Substitutions in a minibinder against alpha-ribazole phosphatase

The target is alpha-ribazole phosphatase from Bacillales.

Target sequence: MARAAVVLRLMRHAKTPMNARKEYLGWTDDAILAQALPVQSYAQHTIIGSDLLRCRQTAAAYFPHATYIKEPRLRELDFGDFEGKTYAQLQHNAAYCAWLDDPYAPVPNGENFADFLQRVYAGFLTNARDKTIIMTHGGVVRALLQRFAPKEHPYWHYSAGHEQVYTLIWQHQQDFEEARRCTYLLEEHIAAKPHMSKKS

Starting binder: MREPLDFPVDTPEDLRRALERAKDDPELAARVVNRFILHPGFGDGNFSRVLSEAVERFARHPDPEFAAAMRRLLRR

This is the structural model for those sequences.
Amino acid sequence: MARAAVVLRLMRHAKTPMNARKEYLGWTDDAILAQALPVQSYAQHTIIGSDLLRCRQTAAAYFPHATYIKEPRLRELDFGDFEGKTYAQLQHNAAYCAWLDDPYAPVPNGENFADFLQRVYAGFLTNARDKTIIMTHGGVVRALLQRFAPKEHPYWHYSAGHEQVYTLIWQHQQDFEEARRCTYLLEEHIAAKPHMSKKS
Amino acid sequence: MREPLDFPVDTPEDLRRALERAKDDPELAARVVNRFILHPGFGDGNFSRVLSEAVERFARHPDPEFAAAMRRLLRR
């Protein structure tokens, strides 16, 4: 089997209190919950990720020896006036109801979805290379998978959960350089046990 | 302005019930799908699988207007 030219991974930050409360969380800089985050065996990857605290905290726990490069274009959608609110709090809000009817509708004091996609793709294309881990947010993982997974699927096809790792494999360097879909996609669960160095 | 969805819309079981309720109502089906696509806990549950199965089934619905509406959601 021919060696893959480019291998990279997409990951979502660990759970925060706002996630647990089912509140919209975009640019609000919520910290992760106190939780077990075992060291992972993807050692020596460069980490490129959102500059928001929850992504940096997650990466520091999973990959304590990796270099983290901040890329603000990998932030979650800015939910503007919806930040920190639940469905129950928003269900009678006219702008929220319009957004439920059309996710491309304006988010007051927030970010429209088309601009979100544009900046996410630009941030990815600028930084991604072989042996990169992309530490980011649920909406960003879904956007990148919709664009780059081997088969075309809708934005919501992949869960992009807190414990999922998506490995994108380009068999040929030119396909990656031309921003084509990857050759293979592997969906994995984060390892539950810490990665430990072998004893000599 | 559309009225709020007047039934539970928070869990994967709520999603299944809402989709069954909407099986012959393309406007309601689209609102239910969008509610769960935009759910802040989307990645925590089994929403993606439940949605995929339902939207694919609805895209094959014998009413051509209903099927067309669901195909548009498959492109999102």

All structures here are computed, and the effect of each sequence change is inferred from those models rather than measured.

The first design is Phe42→Arg, in a binder loop where the phenyl ring rests against the target's Arg142, Trp156 and Ser159. Evaluated computationally, the substitution hurts binding badly, so the starting sequence remains the incumbent. Arg42 loses the ring's packing and sits near the like-charged Arg142, which also loses its hydrogen bond to the backbone of binder Ile37. Repulsion probably compounds the loss of a hydrophobic contact.

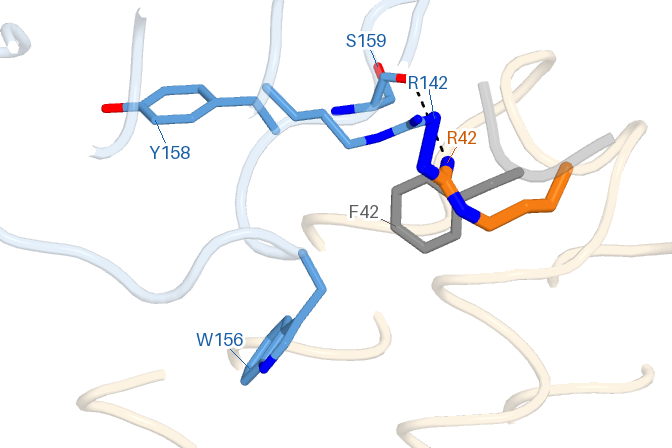
Phe42→Arg, with the old side chain in gray, the new one in orange, and target Arg142, Trp156, Tyr158 and Ser159 in blue. The close-ups each come from a single predicted structure, whose polar contacts are dashed; the text goes by what most predictions agree on, which may be fewer bonds.

Asp44→Tyr, in the same loop, replaces a carboxylate that forms a salt bridge with target Lys15. If it goes ahead, the incumbent is predicted to be the better binder, so Asp44 stays. The tyrosine lies against target Lys15 and His162 and hydrogen bonds to the latter, but that apparently does not repay trading a charge pair for a bulky ring.

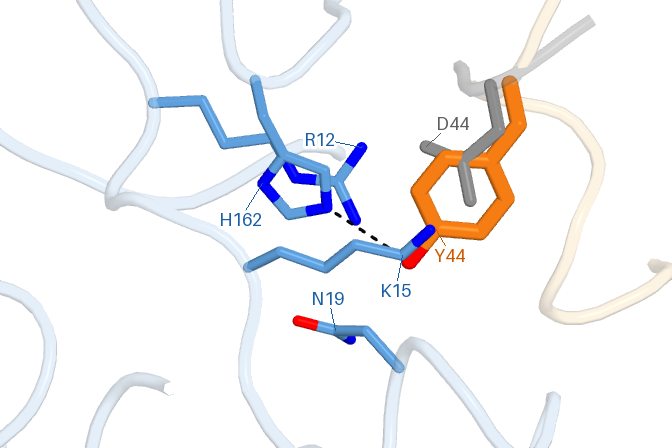
Asp44→Tyr beside target Arg12, Lys15, Asn19 and His162.

Phe42→Met puts a flexible, uncharged side chain in place of the ring that meets target Arg142, Trp156 and Ser159. This variant is expected to show weaker binding than the incumbent and is dropped. Met42 touches only Arg142, whose hydrogen bond shifts from the binder's Ile37 backbone to that of Met42. Hydrophobicity alone seems insufficient, perhaps because it takes a broad ring to cover Arg142 and Trp156 together.

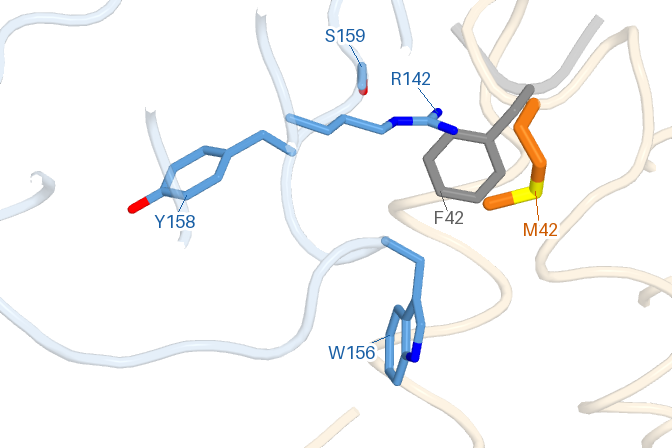
Phe42→Met with target Arg142, Trp156, Tyr158 and Ser159.

The next design combines Phe42→Leu, Ser48→Ala and Leu74→Arg. Besides the Phe42 contacts, it involves a helix 3 serine that hydrogen bonds to the backbone of target His157, and a helix 4 leucine that leans on target Trp156. The variant loses predicted affinity and is set aside. Leu42 only grazes Arg142, Ala48 sits against Ser159, and Arg74 just brushes Pro154 and Trp156. Thinner packing around Trp156 is a plausible cause, though the three effects cannot be separated.

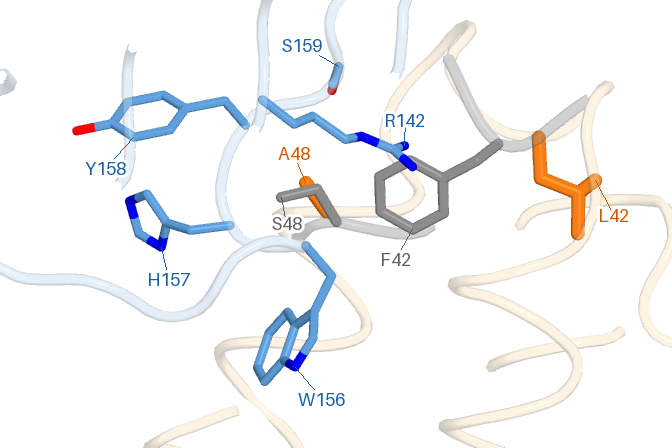
Phe42→Leu and Ser48→Ala with target Arg142, Trp156, His157, Tyr158 and Ser159.

Phe7→Ile changes a residue in the binder's N-terminal loop that has no consistent contact with the target. It appears to improve binding in the prediction, and this design becomes the incumbent. Ile7 makes only a glancing contact with target Tyr87, too little to explain the gain. The smaller, branched side chain may help the loop settle against the target.

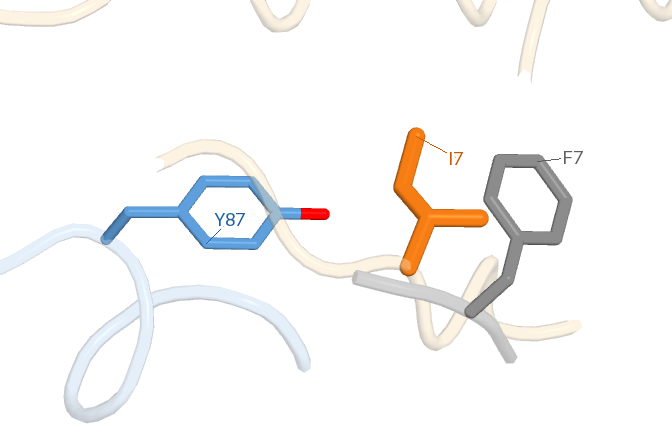
Phe7→Ile next to target Tyr87.

Asp24→Asn removes a charge from another binder loop position without a stable target contact. Placed in the incumbent, it leaves predicted binding about where it was, and it is not carried forward. Asn24 also stays clear of the target, so the charge here probably matters little to the interface.

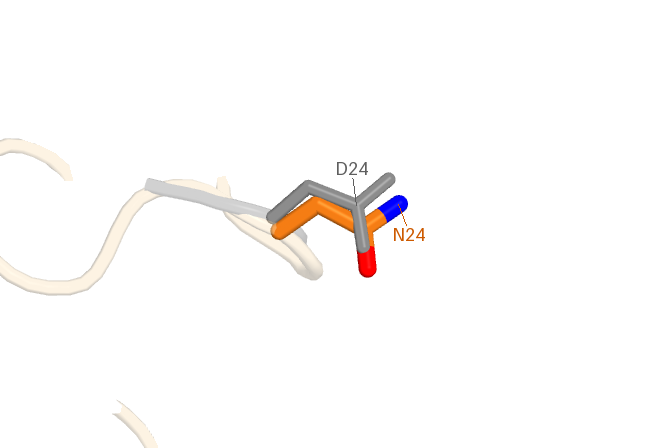
Asp24→Asn, with no target residue close enough to be drawn.

Phe42→Val, Leu51→Met and Arg76→Glu come together. Phe42 covers target Arg142 and Trp156, Leu51 in helix 3 also touches Trp156, and the C-terminal Arg76 hydrogen bonds through its backbone to target Gln146 and Tyr155. When modelled, the combination hurts binding severely, and the incumbent stands. Val42 retains only Arg142, while Met51 and Glu76 have no lasting target contact. Farther away, binder Asn34 loses its hydrogen bond to the backbone of target Leu100. No single substitution can be blamed, but uncovering Trp156 while releasing the C-terminus is likely costly.

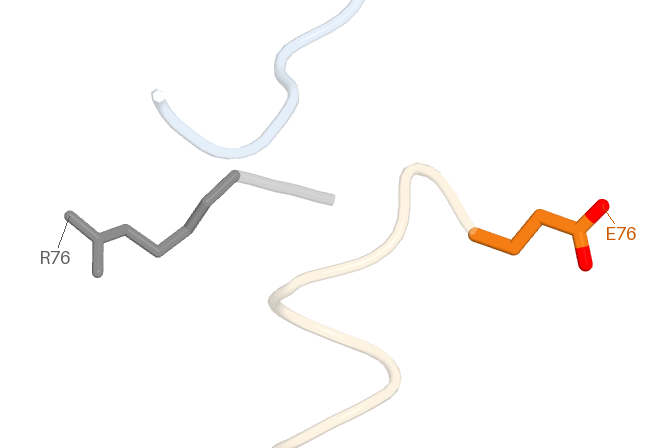
Arg76→Glu, with the old binder laid onto the new pose and no target residue close enough to be drawn.

Arg2→Ser, near the binder's N-terminus, removes a salt bridge with target Asp101. If it goes ahead, the incumbent is predicted to be roughly matched, so Arg2 stays. Ser2 nestles against target Cys97 and Ala98 instead. A salt bridge on a terminal loop may be worth little, since water competes for both charges.

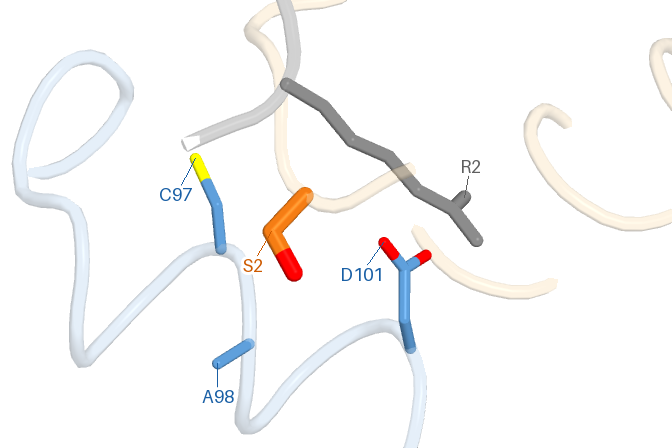
Arg2→Ser with target Cys97, Ala98 and Asp101.

Another design groups Ile37→Ser, Val50→Ile and Arg76→Gln. Ile37 in helix 2 touches target Trp156 and hydrogen bonds through its backbone to Arg142, Val50 in helix 3 has no regular target contact, and Arg76 makes its backbone bonds to Gln146 and Tyr155. This variant is expected to bind more strongly than the incumbent and replaces it, with all three substitutions carried forward. Ser37 preserves the old contacts and adds a side-chain hydrogen bond to Arg142, while binder Val33 now reaches Trp156. Ile50 remains off the interface, and Gln76 keeps the Gln146 bond but not the one to Tyr155. A small hydroxyl-bearing residue could suit the space beside Arg142, but none of the three is tested alone.

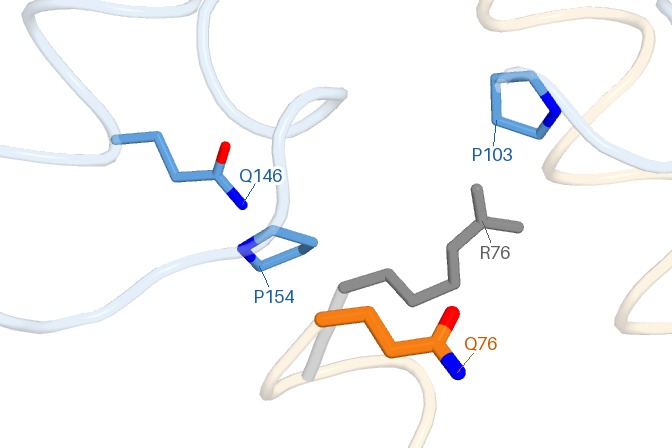
Arg76→Gln with target Pro103, Gln146 and Pro154.

Next come Arg2→Thr, Ile7→Val and Ser48→Ala. In the incumbent, Arg2 lies against target Asp101, Ile7 skims Tyr87, and Ser48 touches Ser159 while hydrogen bonding to the backbone of Trp156 and His157. The variant roughly keeps its predicted affinity and is not adopted. Thr2 meets Cys97 and hydrogen bonds to Asp101, Val7 no longer reaches Tyr87, and Ala48 retains only Ser159. Elsewhere, a salt bridge forms between binder Asp10 and target Lys22, and one breaks between binder Arg31 and target Asp101. The effects could each be small, or they could cancel.

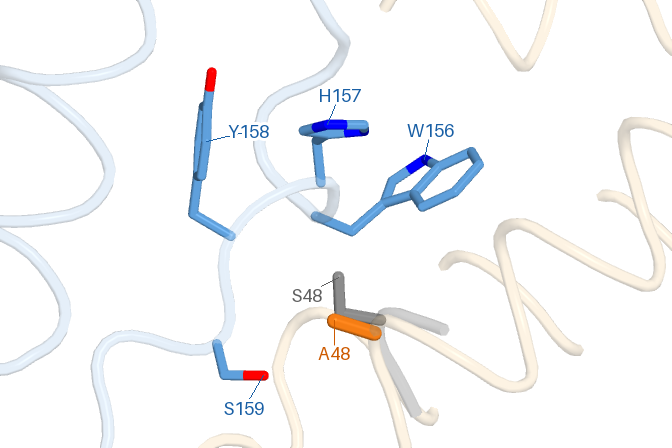
Ser48→Ala with target Trp156, His157, Tyr158 and Ser159.

Arg35→Val alters a helix 2 residue that rests on target Leu100 and pairs with Asp101. It appears to have no real effect on computed binding, and Arg35 is retained. Val35 contacts target Tyr87 instead, and binder Pro4 picks up target Gln91. The new packing may offset the loss, or this salt bridge to Asp101 may also be dispensable.

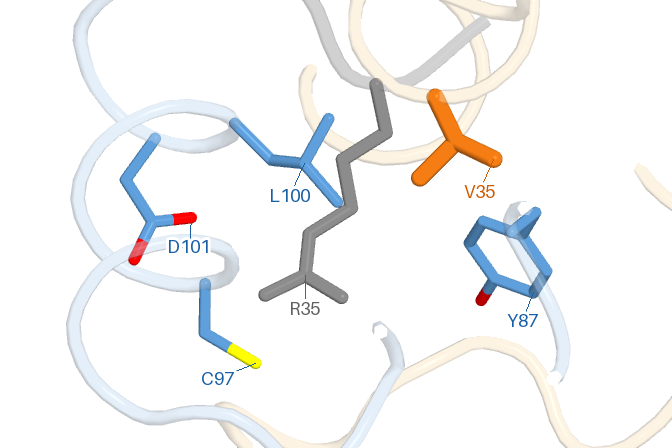
Arg35→Val with target Tyr87, Cys97, Leu100 and Asp101.

Val9→Ile, Ser52→Trp and Gln76→Tyr all add bulk. Val9 in the N-terminal loop touches target Tyr87, Ser52 in helix 3 grazes Trp156 and His157, and the Gln76 backbone bonds to Gln146. Placed in the incumbent, they shift predicted binding unfavorably and are discarded. Ile9 still meets Tyr87, and Trp52 lies against Trp156 and His157. Tyr76 contacts Pro103, Tyr155 and Trp156, with its backbone bonded to Tyr155 instead of Gln146, while binder Ser48 loses its bond to Trp156. The added contacts do not explain the decline, although the large rings might disturb the existing fit around Trp156.

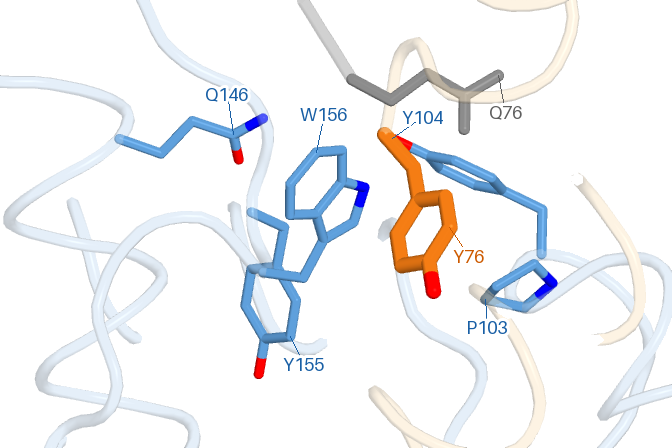
Gln76→Tyr with target Pro103, Tyr104, Gln146, Tyr155 and Trp156, the old binder laid onto the new pose.

Asp44→His changes a loop residue that, in the present incumbent, only brushes target Arg12, Lys15, Asn19, Lys22 and His162. In the models it neither helps nor hurts binding, so Asp44 stays. His44 sits against Lys15 and Asn19 and hydrogen bonds to His162, much as tyrosine does. The milder outcome may reflect its smaller ring, or the fact that this incumbent has no firm Lys15 salt bridge to lose.

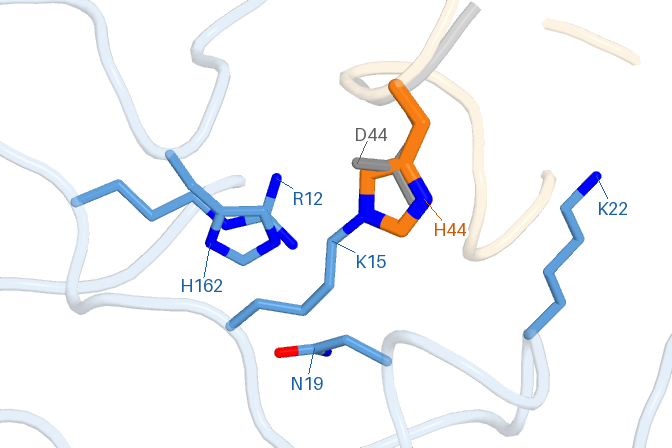
Asp44→His with target Arg12, Lys15, Asn19, Lys22 and His162.

Leu38→Phe enlarges a helix 2 residue that fits against target Trp99, Leu100 and Pro103 and bonds through its backbone to Tyr24. If it goes ahead, the design is expected to be about level with the incumbent, which keeps Leu38. Phe38 preserves the Tyr24 bond and the Trp99 and Pro103 contacts, trading Leu100 for Phe113 and Tyr155, while binder Ser37 loses its side-chain bond to Arg142. This hydrophobic patch seems to accept either residue without rewarding the extra size.

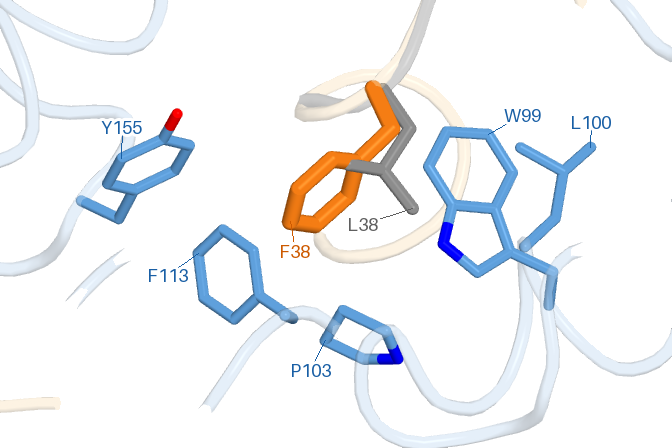
Leu38→Phe with target Trp99, Leu100, Pro103, Phe113 and Tyr155.

Leu74→Ile moves the branch point of the helix 4 side chain that leans on target Trp156. The variant is predicted to show weaker binding than the incumbent, so it is dropped. Ile74 loses Trp156 and makes only faint contact with His153 and Pro154. Leucine branches farther from the backbone, which probably helps it reach the indole ring, and it is also generally better suited to a helix.

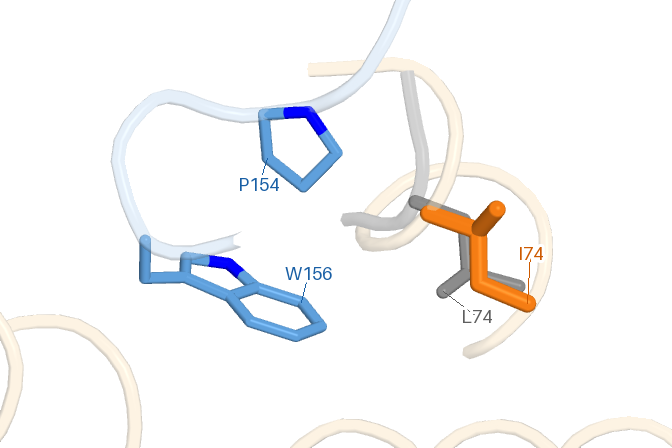
Leu74→Ile with target Pro154 and Trp156.

Ser48→Ala, on its own, removes the helix 3 hydroxyl that bonds to the backbone of target Trp156 and His157, next to Ser159. The variant gains predicted affinity and becomes the incumbent. Ala48 keeps only the Ser159 contact. Meanwhile the backbone of binder Ile7 gains a hydrogen bond to target Tyr87, and binder Phe42 loses touch with Ser159. The local contacts offer no clear explanation, but alanine favors helices and is cheaper to bury than serine. In the two earlier designs containing it, the accompanying substitutions may have masked a benefit.

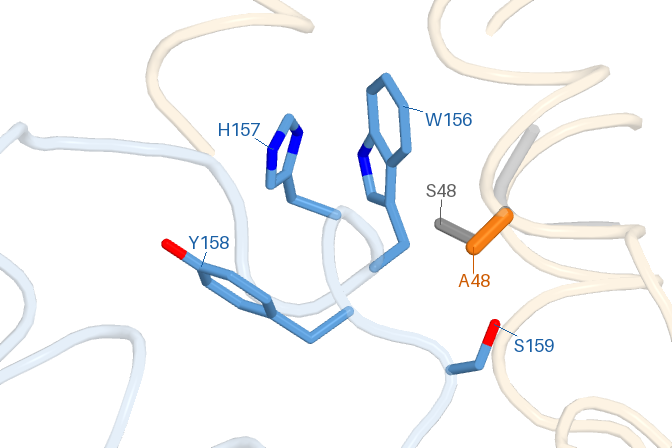
Ser48→Ala as a single substitution, with target Trp156, His157, Tyr158 and Ser159.

That incumbent is the best design overall. It carries Phe7→Ile, Ile37→Ser, Ser48→Ala, Val50→Ile and Arg76→Gln, and it is predicted to bind far better than the starting sequence, with a confidently modelled interface.

Final binder: MREPLDIPVDTPEDLRRALERAKDDPELAARVVNRFSLHPGFGDGNFARILSEAVERFARHPDPEFAAAMRRLLRQ

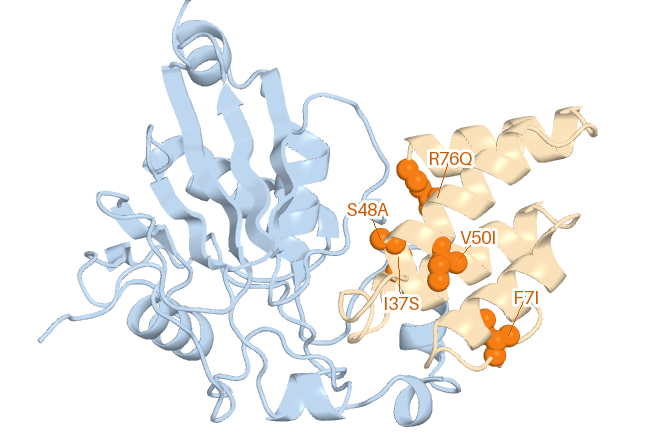
The whole final complex, with the target in pale blue, the binder in pale orange, and side chains that differ from the start as orange spheres.

For this target, the predictions favor nonpolar packing around Trp156, supplied mainly by binder Val33, Phe42, Leu51, Val55 and Leu74. The evidence is clearest for phenylalanine at 42, which also covers target Arg142, and leucine at 74. Binder position 38 takes leucine or phenylalanine against the target's Trp99 and Pro103, while Pro40 lies along target Lys22, Glu23 and Tyr24. Isoleucine is preferred over phenylalanine at binder position 7, near target Tyr87, and alanine over serine at 48, beside target Ser159. Binder Ser37 and Gln76 maintain backbone bonds to target Arg142 and Gln146, though they are supported only as a group with Ile50. The binder's salt bridges to Asp101 look individually replaceable, and position 44 accepts aspartate or histidine.

The predictions argue against a positive charge or a non-aromatic replacement at binder position 42, tyrosine at 44, isoleucine at 74 and, less certainly, adding large rings at both 52 and 76. They favor preserving the fit around Trp156 over simply adding contacts.